Scientist: The starting design is a 75-residue minibinder against a phage gp6-like head-tail connector protein from Aeromonas.

Target sequence: MYIISENMQKLETEQCTNIDELKNKVQIVHTLTDEDLIRSLKAAFSYAEKYLARKLQRHTIQTCVLLPANTKGQMYMRWGNCELEYITVGGERLEHIKDYRVQRNKLQIEPVPYERELVIQYSCGFSTARGKNQIPDEVIQGILMFAGTLHQTRTDAISEPLKRAVICSENLLRPYRLRG

Starting design: SLNSFFAKFHRLNPMPMLRSRDPKSIKKSIENLKELKKEYPEAEKIIDDAIEKLEEGVSIANVFVFIFRSVLDNQ

Folding the sequences together gives this model.
């Protein structure tokens, strides 16, 4: 089973259109601490996503694969909280159980006696929305602890307070870390 | 600015409040957002959505992440 291409897109449910009209306005006076806070949080979220191997918001992933004849396909959906949407061959959807099975994040595709190009689409990642994909509060607390230290020190990335914040953040994140 | 709105929201919701799920903390957070809506009309849609999420039972911590993401997406 050979991956031909993979595309990831964020879901746009959290955007506000009014801010786009303000992007190009005359420079607005604001404190450097406000911008520095935003930067520290961005860094903390990016670090947490990397450490967890999870996305902290919903994404849609479309993976195109080549499945050789007489080969059972196997694929792991990535980034956590995975929900398979469809698998298509030539634009026609495959049937669950008959053509494929899903067990947690593992996808198994039944062999056929000819080569196929599959389009596999799934969603993944945590969400702020109520439900099974909601970010655990402990993960948010770990991120905020780390971001708070980054904001307060405003120094080079490697300092003793920053090293301690990384360790404390990792202790809160570790139970949610995906293996692999 | 949206950055100033977020910074003030962050200051009004310290870590103990973000950890809390009790009705008093949720009510206080909604009150804070309503006051911020008066000060930051540019954040009205984000604030209205955040209040709705709190009323639906979304945790204050997750609403904080929602607001942060919304501010970033509108930079």
């Amino acid at each position: 089973m050979y991956i031909i291409s993979e595309n990831m897109q964020k879901l746009e449910t959290e955007q506000c259109t009014n801010i786009d009209e303000l992007k190009n306005k005359v420079q607005i006076v604001h404190t450097l601490t406000d911008e520095d806070l935003i930067r520290s949080l961005k860094a903390a979220f990016s670090y947490a996503e990397k450490y967890l191997a999870r996305k902290l918001q919903r994404h849609t992933i479309q993976t195109c694969v080549l499945l050789p004849a007489n080969t059972k396909g196997q694929m792991y959906m990535r980034w956590g909280n995975c929900e398979l949407e469809y698998i298509t061959v030539g634009g026609e959807r495959l049937e669950h159980i008959k053509d494929y099975r899903v067990q947690r994040n593992k996808l198994q595709i039944e062999p056929v006696p000819y080569e196929r190009e599959l389009v596999i689409q799934y969603s993944c990642g945590f969400s702020t929305a109520r439900g099974k994909n909601q970010i655990p509060d402990e993960v948010i607390q770990g991120i905020l602890m780390f971001a708070g230290t980054l904001h307060q020190t405003r120094t080079d990335a490697i300092s003793e307070p920053l090293k301690r914040a990384v360790i404390c953040s990792e202790n809160l994140l570790r139970p949610y870390r995906l293996r692999g | 600015s949206l950055n100033s709105f977020f910074a003030k929201f962050h200051r009004l919701n310290p870590m103990p409040m973000l950890r809390s799920r009790d009705p008093k903390s949720i009510k206080k957070s909604i009150e804070n957002l309503k006051e911020l809506k008066k000060e930051y009309p540019e954040a009205e849609k984000i604030i209205d959505d955040a209040i709705e999420k709190l009323e639906e039972g979304v945790s204050i911590a997750n609403v904080f992440v929602f607001i942060f993401r919304s501010v970033l997406d509108n930079q």

How does it sit?

Colleague: Mainly on its first and fourth helices. Binder Phe6 and Phe68 lie against target Ile38 and Leu41, while binder Arg21, Ser59 and Asn62 make polar contacts with target Asp137. These structures, and every change in binding we discuss, are model predictions rather than observations.

Scientist: Taking the start as the parent sequence, what about changing binder leucine 2 to glycine, alanine 61 to valine and serine 70 to alanine?

Colleague: Leu2 grazes target Ile19, Ala61 rests on target Asp137 and Ile140, and Ser70 has no lasting contact. The variant scores far below the parent and has no reliable placement. Valine's branch may crowd the site, but the edits can't be separated.

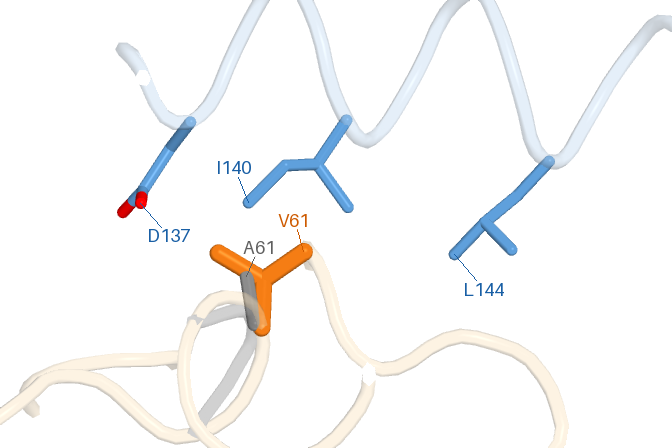
Alanine 61 to valine on the parent's pose near Asp137, Ile140 and Leu144, with old side chain gray, new orange and target residues blue. Only one of the repeated predictions is pictured each time, with dashes for its possible hydrogen bonds; the text goes by what most predictions agree on, which may be fewer bonds.

Scientist: And phenylalanine 68 to valine alone?

Colleague: That fourth-helix ring lies against target Ile38, Leu41, Lys42 and Phe45. The variant is predicted to bind worse, with an uncertain pose. Valine is probably too small to cover this largely nonpolar patch.

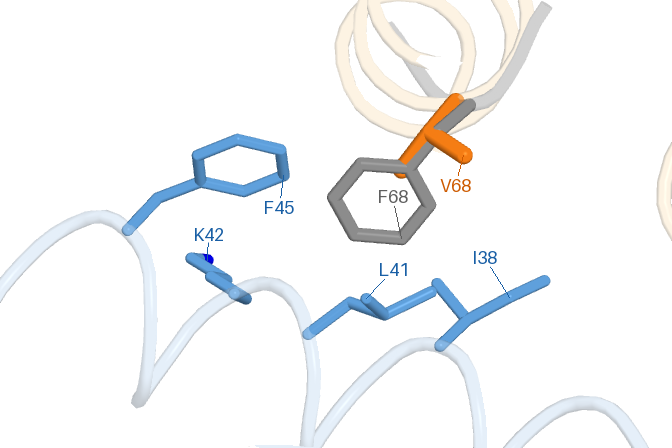
Phenylalanine 68 to valine beside target Ile38, Leu41, Lys42 and Phe45.

Scientist: Take glutamate 56 to glutamine, valine 65 to threonine and asparagine 74 to glutamine.

Colleague: Glu56's backbone hydrogen-bonds to target Arg130, Val65 nestles among target Phe45, Thr128, Ile135 and Ile140, and Asn74 touches target Ile19. This ranks worse, and its placement is unclear. Burying threonine's hydroxyl among nonpolar groups is one possible cost.

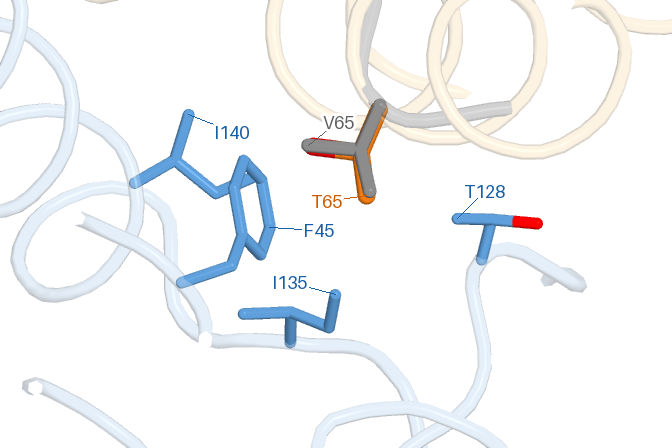
Valine 65 to threonine on the parent's pose, among target Phe45, Thr128, Ile135 and Ile140.

Scientist: What about alanine 7 to methionine, glycine 57 to tyrosine and valine 58 to asparagine?

Colleague: Ala7 meets target Asp34. In a loop, Gly57 brushes target Arg130 and Val58 leans on it. The variant comes out far behind in the prediction, without a dependable pose. The loop may need glycine's flexibility, though any of these edits could be responsible.

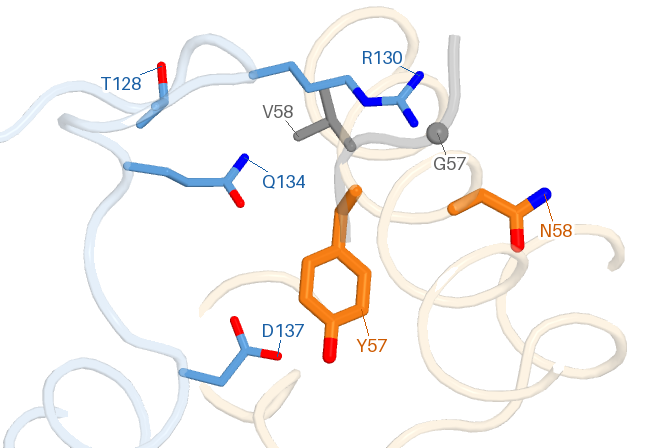
Glycine 57 to tyrosine and valine 58 to asparagine on the parent's pose, near target Arg130.

Scientist: Lysine 45 to serine?

Colleague: This third-helix lysine touches target Cys16. The variant scores about level with the parent, which stays. Serine makes no consistent contact, while binder Asn3 picks up target Ile38, so the lysine seems dispensable.

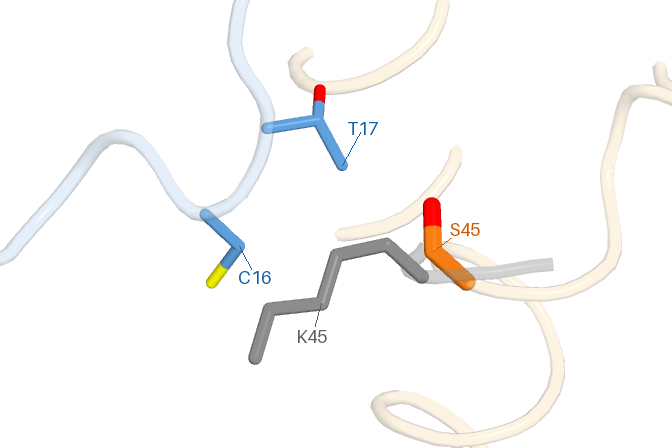
Lysine 45 to serine near target Cys16 and Thr17.

Scientist: How does histidine 10 to phenylalanine fare?

Colleague: His10, on the first helix, rests against target Leu37. The variant ranks better and becomes the parent sequence. Phe10 also reaches target Val29 and His30, and a nonpolar ring probably suits that surface. The pose shifts too: binder Arg11 gains hydrogen bonds to the target backbone at His30 and Leu32, while binder Met15, Arg19 and Glu56 lose contacts.

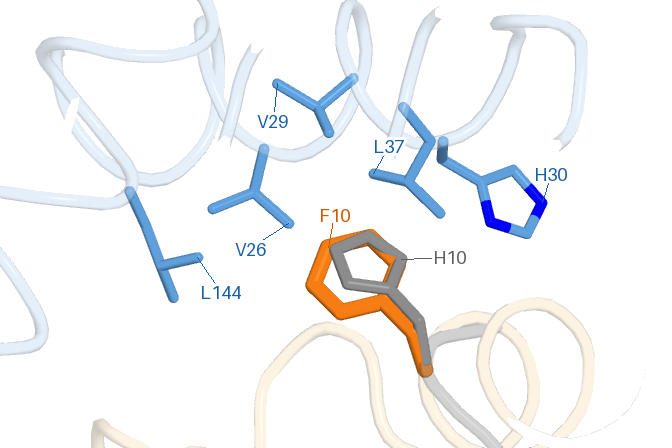
Histidine 10 to phenylalanine near target Val29, His30 and Leu37, with the old binder laid onto the new pose.

Scientist: And arginine 69 to phenylalanine?

Colleague: In this parent, Arg69 only skims target Phe45 and Gln57 from the fourth helix. The variant is superior by the score, so the edit carries forward. Phe69 settles against both and target Leu56, likely burying nonpolar surface that the charged arginine covers poorly.

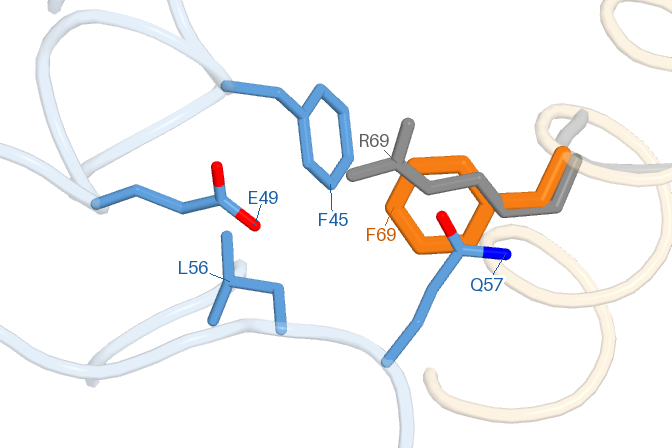
Arginine 69 to phenylalanine beside target Phe45, Leu56 and Gln57.

Scientist: Consider phenylalanine 10 to threonine, lysine 53 to valine and phenylalanine 68 to isoleucine.

Colleague: Phe10 covers target Val29, His30 and Leu37, Lys53 grazes target Thr128 and Ala129, and Phe68 holds its patch around target Leu41. The variant is predicted to bind much worse, and no trustworthy pose emerges. Losing both rings is the likely cause, with each one's share unknown.

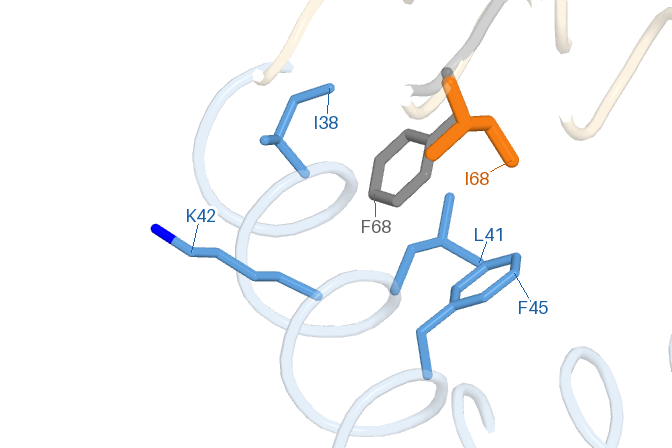
Phenylalanine 68 to isoleucine on the parent's pose, beside target Ile38, Leu41, Lys42 and Phe45.

Scientist: What of asparagine 62 to arginine with phenylalanine 68 to glutamine?

Colleague: Asn62 touches target Gln134 and hydrogen-bonds to target Ile135's backbone, and Phe68 sits as before. This ranks far worse, with its placement unresolved. Arginine may be too long to keep that bond, and glutamine too polar to replace the ring.

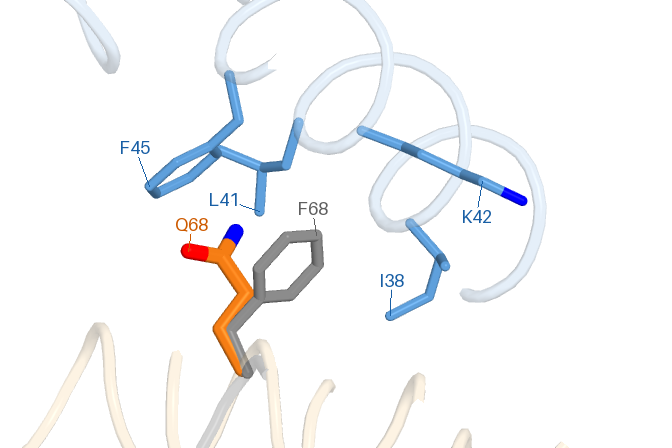
Phenylalanine 68 to glutamine on the parent's pose, facing target Ile38, Leu41, Lys42 and Phe45.

Scientist: Suppose we change proline 14 to alanine and proline 16 to leucine.

Colleague: Both are in the first helix, Pro14 against target His30 and Pro16 against target Leu144. The variant comes out ahead in the prediction and is the new parent. Ala14 merely brushes target Val26, and Leu16 has no stable contact. However, binder Phe10 gains target Leu144, and binder Phe64 gains target Phe45 and Ile140. Proline lacks a backbone amide hydrogen, so removing these may let the helix seat those rings more snugly.

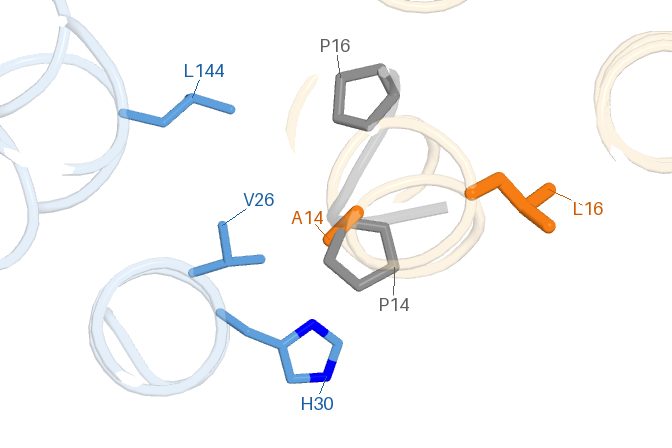
Proline 14 to alanine and proline 16 to leucine near target Val26, His30 and Leu144.

Scientist: Alanine 61 to threonine with valine 65 to leucine?

Colleague: Ala61 now touches target Ile140, and Val65 sits among target Phe45, Thr128, Ile135 and Ile140. The variant is far inferior by the score. Thr61 adds target Asp137, but Leu65 and binder Phe64 lose target Phe45, and other contacts rearrange. Together the larger side chains may unseat the fourth helix.

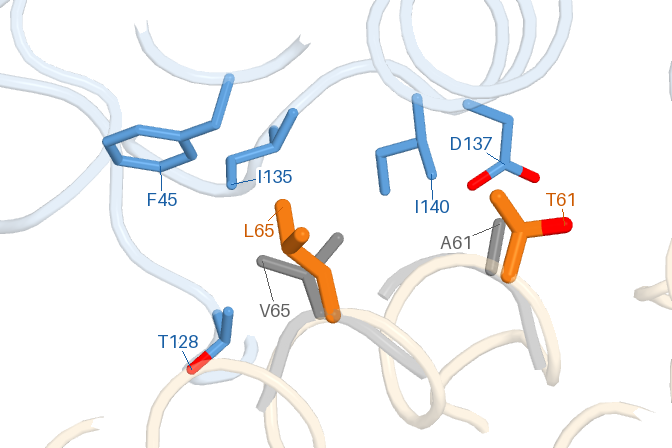
Alanine 61 to threonine and valine 65 to leucine near target Phe45, Asp137 and Ile140.

Scientist: How about phenylalanine 6 to glutamate, arginine 21 to tyrosine and phenylalanine 66 to tyrosine?

Colleague: Phe6 covers target Leu37, Ile38 and Leu41, Arg21 forms a salt bridge with target Asp137, and Phe66 touches target Thr128. The variant scores below the parent. Tyr66 keeps its contact, but Glu6 hardly reaches Ile38 and Tyr21 only grazes Gln134 and Asp137. Lost nonpolar packing and the lost charge pair could both contribute.

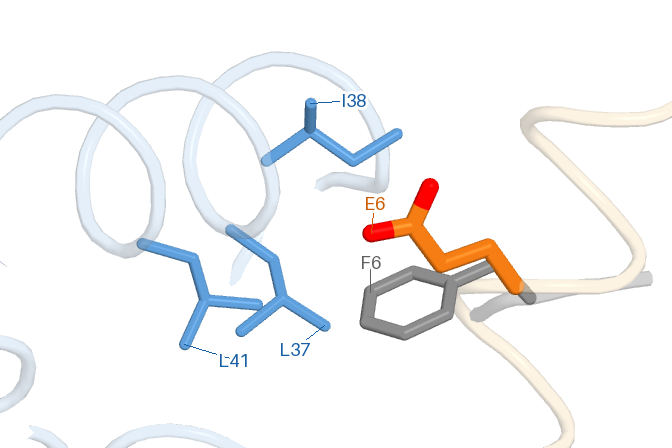
Phenylalanine 6 to glutamate beside target Leu37, Ile38 and Leu41.

Scientist: Leucine 18 to proline?

Colleague: Leu18, in the first helix, lies on target Leu22 and Lys23. This one ranks worse. Proline keeps both contacts, yet binder Phe6 loses target Leu37 and binder Phe64 loses target Ile140. A distorted helix may be passing the disturbance along.

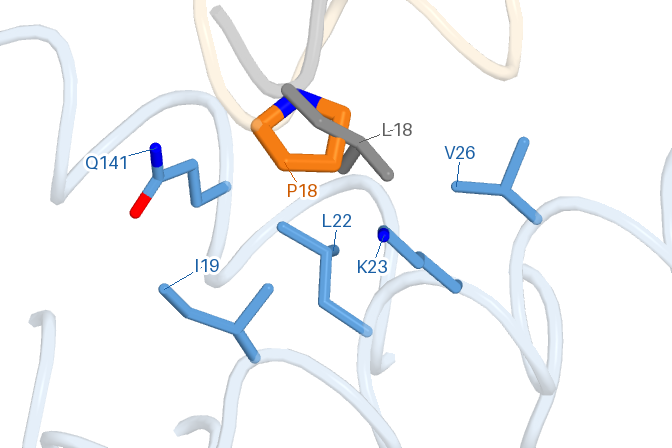
Leucine 18 to proline near target Leu22 and Lys23.

Scientist: What happens with serine 59 to alanine, phenylalanine 69 to tyrosine and leucine 72 to asparagine?

Colleague: Ser59 hydrogen-bonds to target Asp137, Phe69 covers target Phe45, Leu56 and Gln57, and Leu72 touches target Lys42. The variant comes out behind in the prediction. Asn72 gains a hydrogen bond to Lys42, but Ala59 cannot keep serine's, and Tyr69 loses Phe45. Those losses may outweigh the gain.

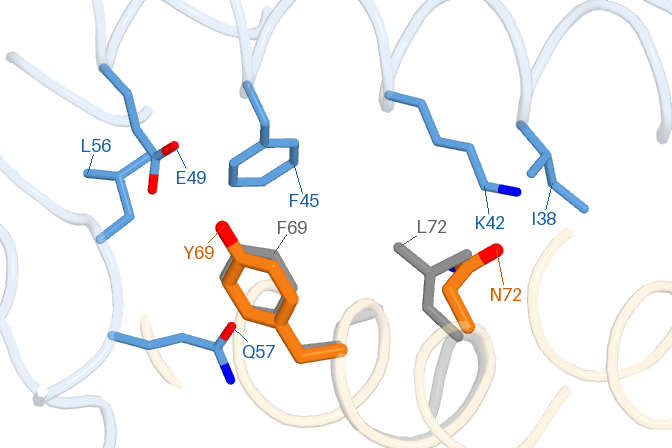
Phenylalanine 69 to tyrosine and leucine 72 to asparagine near target Lys42, Phe45, Leu56 and Gln57.

Scientist: And arginine 11 to leucine?

Colleague: Arg11 lies along target His30, hydrogen-bonds to the backbone there and at target Leu32, and forms a salt bridge with target Asp34. The variant scores far below the parent. Leucine keeps only the packing against His30, and binder Ser4 bonds to Asp34 instead. Arginine's charge and hydrogen-bond donors appear to matter greatly here.

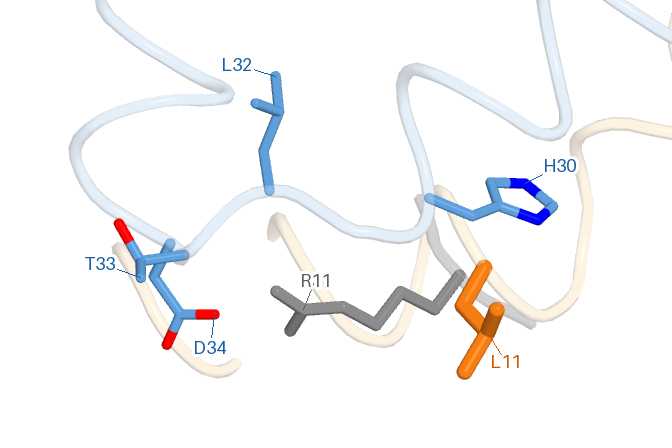
Arginine 11 to leucine beside target His30, Leu32 and Asp34.

Scientist: What about alanine 61 to leucine, phenylalanine 66 to histidine and leucine 72 to glutamine?

Colleague: They touch target Ile140, Thr128 and Lys42, respectively. The variant is predicted to bind better, and all these edits are kept. Leu61 extends to target Asp137 and Gln141, His66 retains Thr128, and Gln72 adds a hydrogen bond to Lys42. Binder Ser20 also bonds to Asp137, though binder Phe68 loses target Ile38. Leucine branches farther from the backbone than valine or threonine and may fit more easily, but no edit can be credited alone.

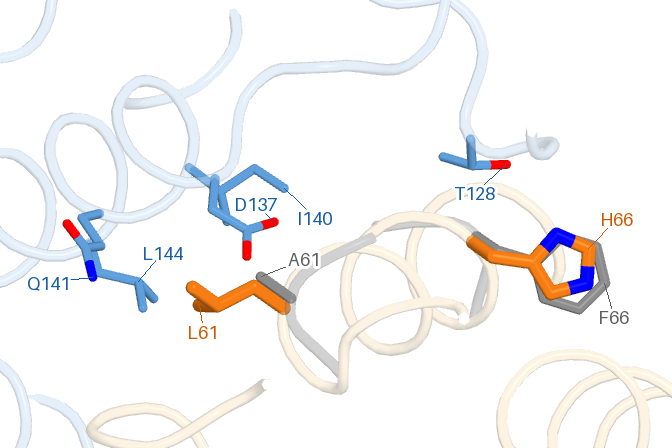
Alanine 61 to leucine and phenylalanine 66 to histidine near target Thr128, Asp137, Ile140 and Gln141.

Scientist: Which design is best overall?

Colleague: That last variant, which ranks far better than the start and has a confidently predicted interface. It carries Phe10, Ala14, Leu16, Leu61, His66, Phe69 and Gln72.

Final design: SLNSFFAKFFRLNAMLMLRSRDPKSIKKSIENLKELKKEYPEAEKIIDDAIEKLEEGVSILNVFVHIFFSVQDNQ

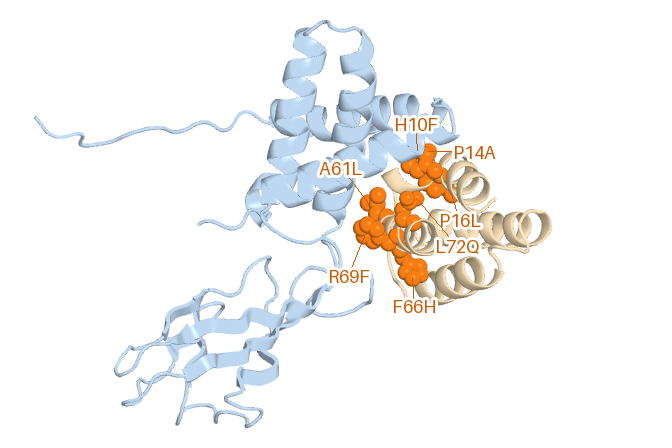
The final complex, with the target pale blue, the binder pale orange and side chains changed from the start as orange spheres.

Scientist: So what does this target want from a binder?

Colleague: The predictions favor phenylalanines on its nonpolar surfaces: binder Phe10 at target Val29, His30 and Leu37, Phe68 at target Leu41 and Phe45, and Phe69 at target Phe45 and Leu56. They also favor binder Arg11, bonded to target Asp34 and the nearby backbone. Single edits support each of these.

Combined edits suggest, less firmly, keeping binder Phe6 and a compact, nonpolar Val65, with Arg21, Ser59 and Asn62 as polar partners around target Asp137. Leu61 and Gln72 fit as part of a set. The predictions argue against shrinking the ring at binder position 68, removing the arginine at 11, or placing prolines in this stretch of the first helix, most clearly at 18.